The starting design was a helical miniprotein of 81 residues, set against H/ACA ribonucleoprotein complex subunit 2 from a nematode of the order Rhabditida. Its second and third helices made most of the contact, with the loop between them reaching toward the target's C-terminal end. All structures and outcomes here come from computer prediction rather than measurement, and real binding could be different.

Target sequence: MGKRNVSESEMNESAVSANGELEAPTTEKDEYQTLCDLVNPIAQPLANRKLAKKLYKLIKKSSGNNKLLREGIKDVQKELRRNQKGICILAGNVSPIDVYSHIPGICEEKEIPYIYIPSREQLGLAVGHRRPSILIFIKPDASYQELYDELAEQLLHLTVEVN

Starting binder sequence: MSEEEIIERLRRNPRLEGIKYLLIYVVRRRRRGRPVAIPFLEWFREYLEREDYRDEDERELIRAVKEIVEEYLEEERRAAQ

On the binder's second helix, Tyr21, Leu22, Ile24 and Tyr25 lay along a helical stretch of the target from Ser101 to Glu109. Around them, the binder's Arg11, Arg29 and Arg32 formed salt bridges with the target's Glu109, Glu108 and Glu111, respectively, while Arg34 in the binder's loop hydrogen-bonded to the target backbone from Leu156 to Leu158. On the third helix, Pro39, Phe40 and Trp43 covered a patch made of the target's Pro41, Ile42 and Asp98. Each trial was compared with the baseline, meaning the best design up to that point.

The first trial, W43H, was predicted to boost binding. The tryptophan on the third helix had rested against the target's Ile42 and Asp98. Histidine kept that contact, reached Ser101 as well, and hydrogen-bonded to both Asp98 and Ser101. Nearby, the binder's Arg50 gained a salt bridge to Asp98, while its Tyr25 traded a hydrogen bond to the backbone of Gln44 for contact with Gly105. A smaller ring with two nitrogens probably suited this partly polar patch better than the bulky indole did. His43 joined the baseline.

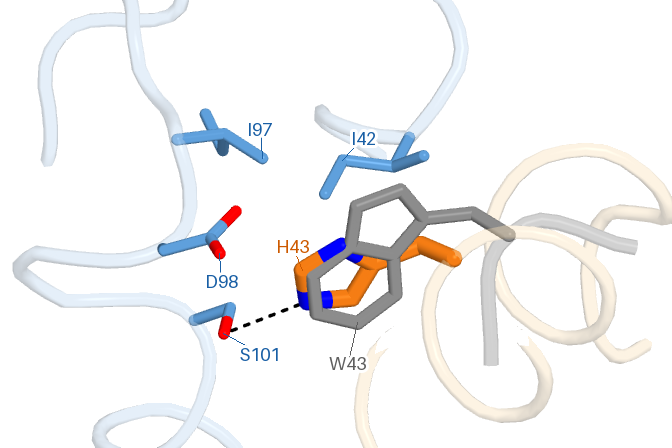
W43H beside the target's Ile42, Ile97, Asp98 and Ser101, with the old side chain in gray, the new one in orange and target residues in blue. Dashes in these pictures mark polar contacts in a single prediction; the text goes by what most predictions agree on, which may be fewer bonds.

Trial 2 combined I24V/R32V/R34E and ranked far worse. In the baseline, Ile24 leaned on the target's Glu109, Arg32 formed a salt bridge with Glu108 and hydrogen-bonded to the backbone of Glu108 and Val160, and Arg34 bonded to the backbone of His157 and Glu161. The variant could not be placed on the target with any confidence. Replacing two arginines and adding a glutamate beside an acidic surface is a plausible cause, though the three changes could not be judged separately.

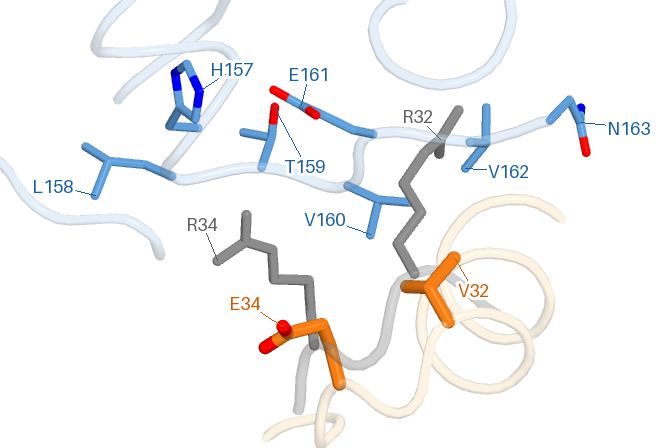
R32V and R34E next to the target's C-terminal stretch, from His157 to Asn163.

In trial 3, R11Q/L22M/R32M brought a large predicted loss. Arg11 on the first helix had paired with the target's Glu109, whereas glutamine found no lasting partner. Met32 still touched Val160 but lacked the arginine's salt bridge and hydrogen bonds. There was some new contact, as Met22 extended from Ser101 to His102 and the binder's Tyr47 met Asp98. The lost charge pairs may have outweighed it, although no single change could be blamed.

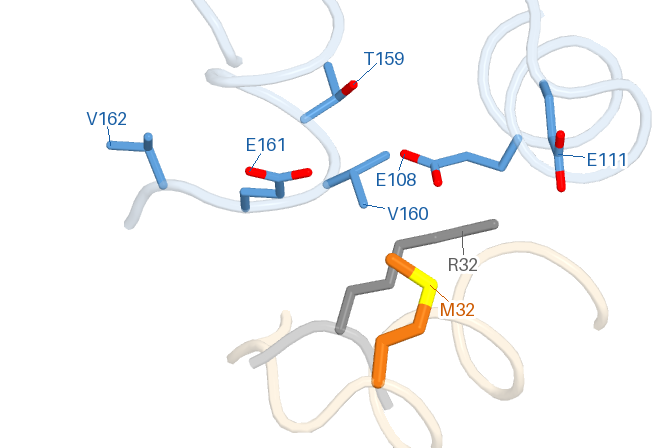
R32M with the target's Glu108, Glu111 and Val160 among the surrounding residues.

Y25I, in trial 4, was strongly disfavored by the calculation. The tyrosine on the second helix had lain across the target's Pro104 and Gly105, and isoleucine reached only the proline. The binder also shifted, and its His43 lost its hold on Ser101 and its close fit against Asp98. Glycine has no side chain, so it leaves a stretch of helix backbone exposed, and a flat ring probably covers that surface better than a short, branched group.

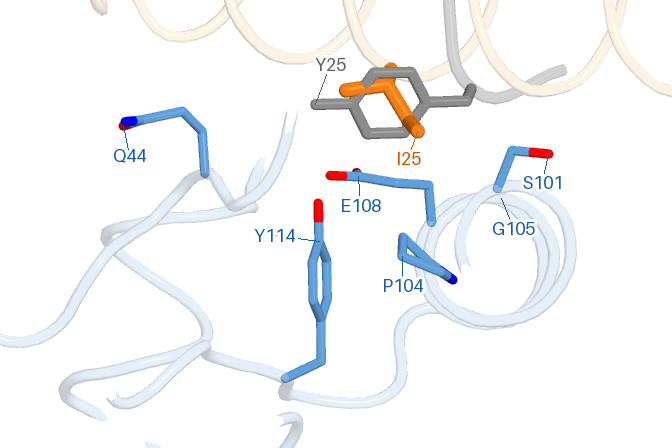
Y25I facing the target's Pro104 and Gly105, with Gln44, Ser101, Glu108 and Tyr114 around them.

Trial 5 introduced Y21M/L22H/R29Y, which was predicted to diminish binding sharply. All three positions lay on the second helix. Met21 touched the target's His102, Gly105 and Ile106, just as the tyrosine had. His22 added a hydrogen bond to Ser101 and a contact with His102, while Tyr29 settled against Gln44 in place of the arginine's salt bridge with Glu108. The missing charge or a poorer fit at position 21 or 22 could have been responsible. Whatever the cause, an extra hydrogen bond did not rescue the combination.

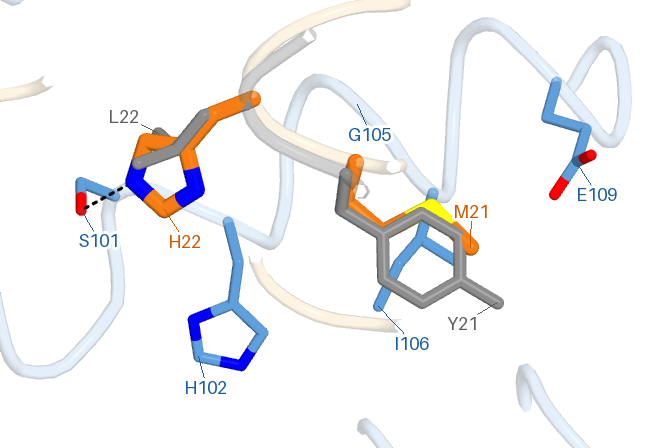
Y21M and L22H along the target's Ser101, His102, Gly105, Ile106 and Glu109.

With L22I alone, trial 6 ranked far below the baseline. Leucine had sat against the target's Ser101, and its isomer left the complex without a reliable predicted arrangement. Isoleucine branches closer to the backbone and is somewhat less comfortable in a helix, so the loss may have reflected shape, since size and hydrophobicity hardly differed.

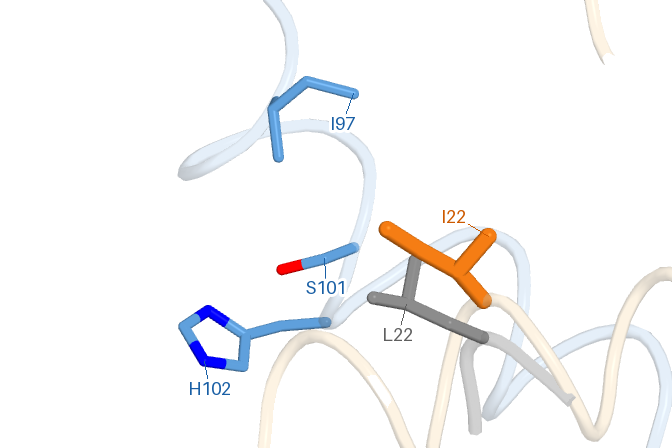
L22I near the target's Ile97, Ser101 and His102.

The calculation heavily disfavored R50Y in trial 7. Arg50, farther along the third helix, had formed a salt bridge with the target's Asp98. Tyrosine made no consistent contact with the target, and the binder's His43 no longer fitted closely against Ser101. Because this change was made alone, it gave more direct evidence that a long, positively charged side chain was useful opposite Asp98.

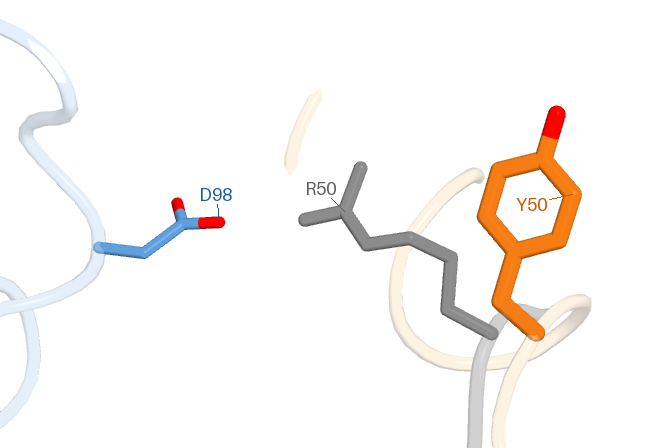
R50Y opposite the target's Asp98.

Trial 8, L22F, gave a predicted loss. Phenylalanine touched the target's Ser101 as leucine had, but the binder's His43 lost its hydrogen bond and other contact with that serine, along with its snug fit against Asp98. Binder positions 22 and 43 shared Ser101, so the larger ring may have crowded the histidine. Taken with the isoleucine result, this suggested a space that was particular about side-chain shape.

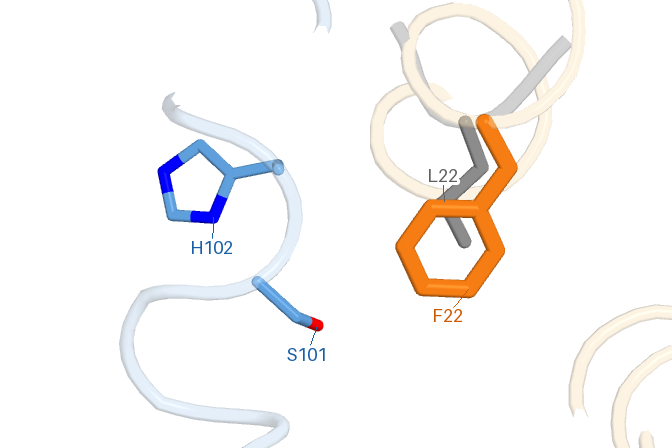
L22F beside the target's Ser101 and His102.

A37V, in trial 9, left predicted binding about the same. The alanine in the binder's loop had only grazed the target's Gln44. Valine brushed Pro41 and Ile42 too, and the binder's His43 picked up a contact with Ile97. These additions were apparently too light to matter, and the baseline kept its alanine.

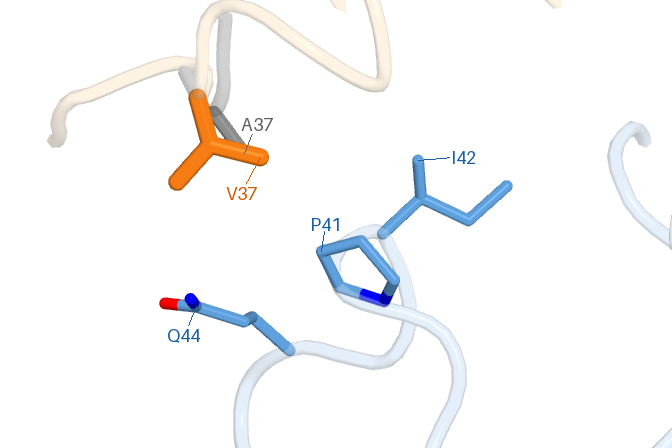
A37V near the target's Pro41, Ile42 and Gln44.

Trial 10 tested Y25R, and the design ranked much worse. Without the tyrosine over the target's Pro104 and Gly105, the prediction found no dependable placement for the binder. Although the target's Glu108 was close by, a flexible, charged side chain did not substitute for the ring. Isoleucine and arginine are very different, and the large loss with each pointed to a need for a broad aromatic face here.

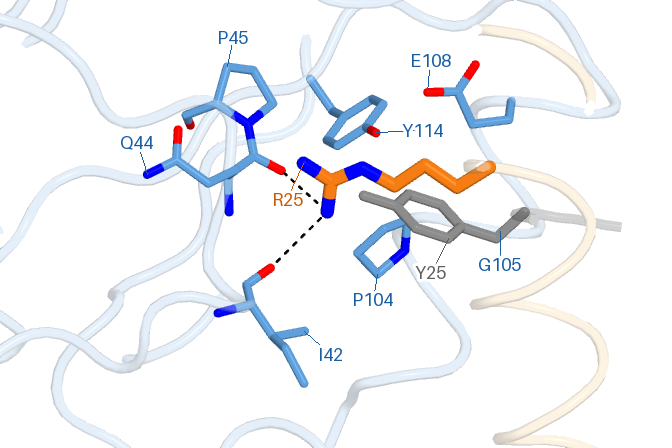
Y25R with the target's Pro104, Gly105 and Glu108, and the neighboring Ile42, Gln44, Pro45 and Tyr114.

In trial 11, G18T produced a predicted gain. The glycine, early in the second helix, had made only glancing contact with the target's His102, whereas threonine rested against it. The added side chain may have filled a small gap, and replacing a flexible glycine may also have steadied the helix. Thr18 was carried forward alongside His43.

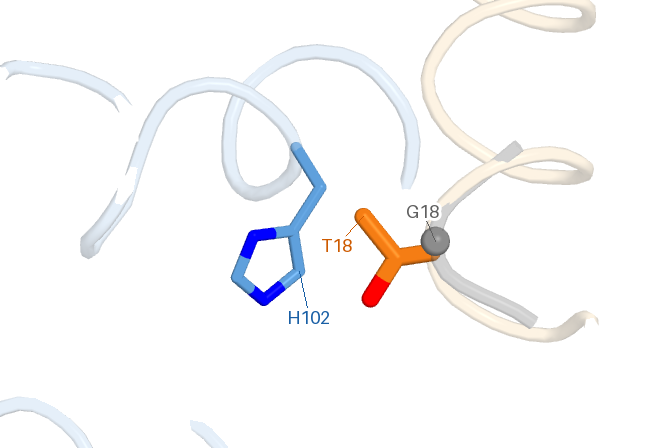
G18T next to the target's His102.

R30G was predicted to diminish binding in trial 12. Neither the arginine nor the glycine had a steady contact with the target, so the contacts did not explain the result. Glycine tends to weaken helices, and it may have loosened the end of the second helix.

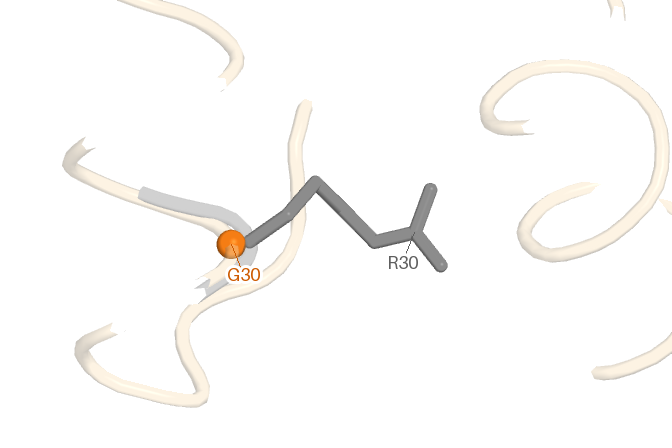
R30G, with no target residue near enough to be shown.

Trial 13 made the change F40H, for a large predicted loss. Both rings lay against the target's Ile42, but with histidine in this third-helix position the binder's Arg34 lost its hydrogen bond to the backbone of Glu161. Histidine is smaller and more polar than phenylalanine and was probably a poorer cover for the hydrophobic isoleucine. The residue that had helped at position 43 was thus unwelcome just one helical turn away.

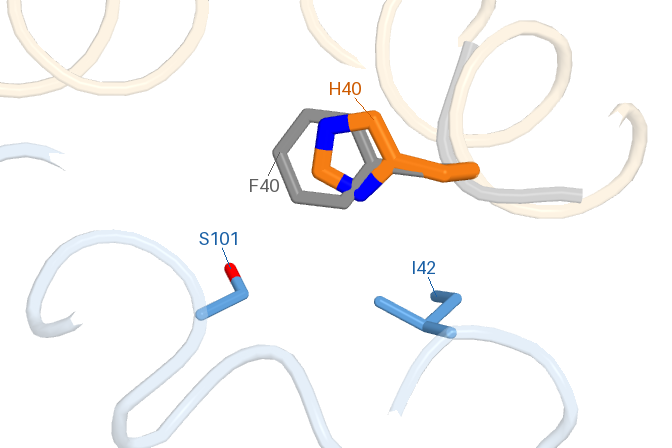
F40H facing the target's Ile42 and Ser101.

The calculation favored P39A in trial 14. At the start of the third helix, alanine touched the target's Pro41 just as the binder's proline had. The new contacts appeared elsewhere, with the binder's Arg32 making a backbone-to-backbone hydrogen bond to the target's Asn163 and Arg34 lying against that same residue. Removing proline's rigid ring may have let the preceding loop settle more comfortably. Ala39 became part of the baseline.

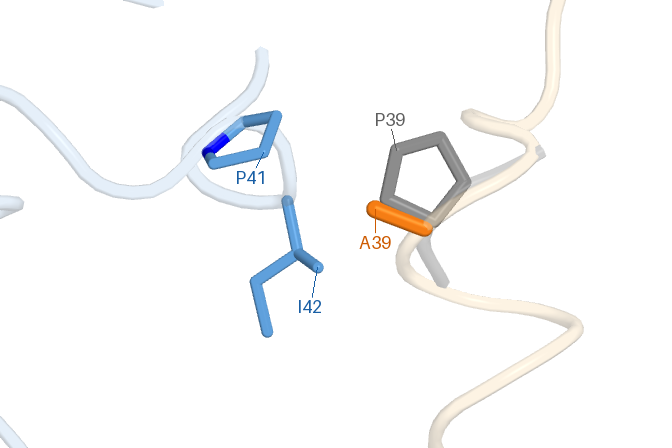
P39A beside the target's Pro41 and Ile42.

Trial 15, R77K, ranked worse. This position on the fourth helix made no persistent target contact with either residue, and the change preserved its charge. Even so, the binder's Thr18 and Leu22 both lost touch with the target's His102, and Arg32 lost its hydrogen bond to the backbone of Val160. Any effect was presumably indirect, and the contacts did not reveal how it arose.

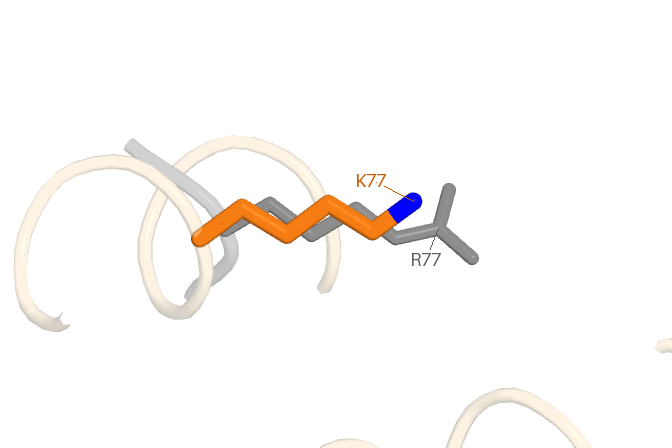
R77K, with no target residue in range of the close-up.

Trial 16 applied R30G to the baseline that now included Ala39, and the calculation strongly disfavored it. Position 30 again had no regular partner on the target. This time, however, the binder's Arg32 lost its hydrogen bonds to the backbone of Val160 and Asn163, and Arg34 lost its bond to the backbone of His157. That pattern fitted the idea that a helix-friendly residue at position 30 helped hold the neighboring arginines in place.

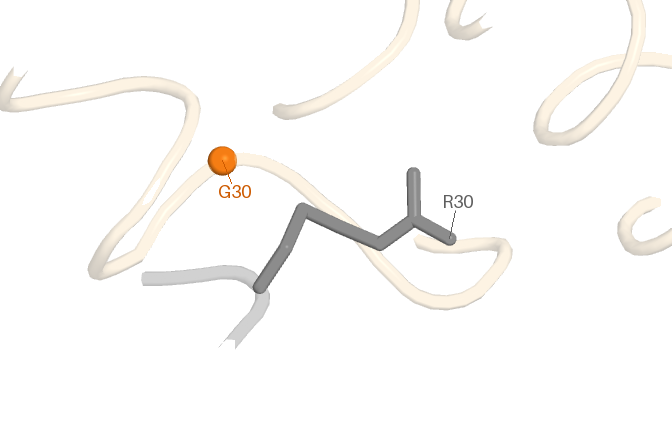
R30G, with the old binder overlaid on the new pose and no target residue close enough to draw.

In trial 17, V36A/F40Y/E46D was predicted to boost binding. Binder positions 36, in the loop, and 46, on the third helix, had no steady target contact before or after. Tyr40 kept the phenylalanine's contact with the target's Ile42, extended to Ser101 and hydrogen-bonded to that residue's backbone, while the binder's Thr18 slipped away from His102. Unlike histidine, tyrosine retained the full six-membered ring while adding a polar tip. That was an appealing explanation, but the gain could be credited only to the three changes together, and all were kept.

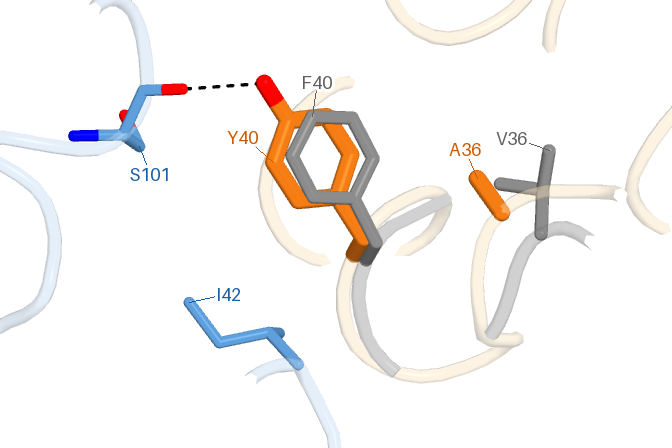
F40Y and V36A, shown with the target's Ile42 and Ser101.

That design was the best overall. It carried G18T/V36A/P39A/F40Y/W43H/E46D, ranked far better than the start and had a confidently predicted interface.

Final binder sequence: MSEEEIIERLRRNPRLETIKYLLIYVVRRRRRGRPAAIAYLEHFRDYLEREDYRDEDERELIRAVKEIVEEYLEEERRAAQ

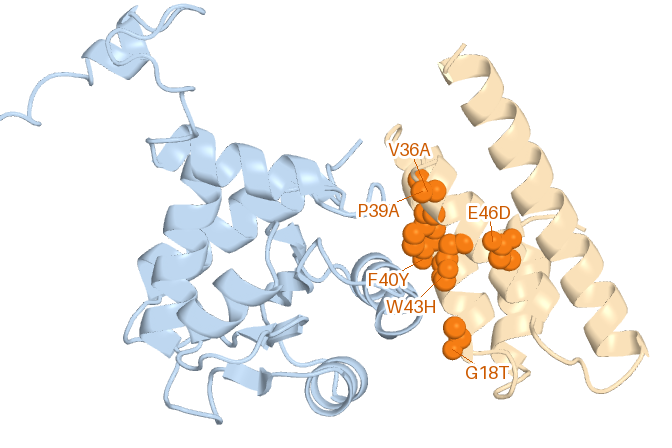
The final complex, with the target in pale blue, the binder in pale orange and the side chains that differ from the start as orange spheres.

Against this target, the predictions favored a close fit along the helical surface from Ser101 to Glu109. The binder's Tyr25 supplied an aromatic face over Pro104 and Gly105, and Leu22 suited the space beside Ser101 and His102. Tyr21 covered Gly105 and Ile106 and ended up hydrogen-bonded to Glu109, though it was never changed alone. On the third helix, the preferred arrangement was alanine at position 39 by the target's Pro41, a large ring at position 40 over Ile42, and histidine at position 43, within hydrogen-bonding reach of Ser101 and close to Asp98. Threonine was also preferred to glycine at position 18, although its contact with His102 did not last.

Around that core, the predictions favored arginines facing the target's acidic side chains and exposed backbone. The clearest case was the binder's Arg50 opposite Asp98. Arg11 at Glu109, Arg32 at Glu108, Arg29 near Gln44 and Arg34 at the backbone of His157 and Leu158 were supported only by trials with several changes. The calculations argued against stripping away these charges, replacing the ring at position 25, putting isoleucine or phenylalanine at position 22, or placing histidine at position 40. They also disfavored glycine at position 30 and lysine at position 77, so even residues away from the target could not be treated as free to change.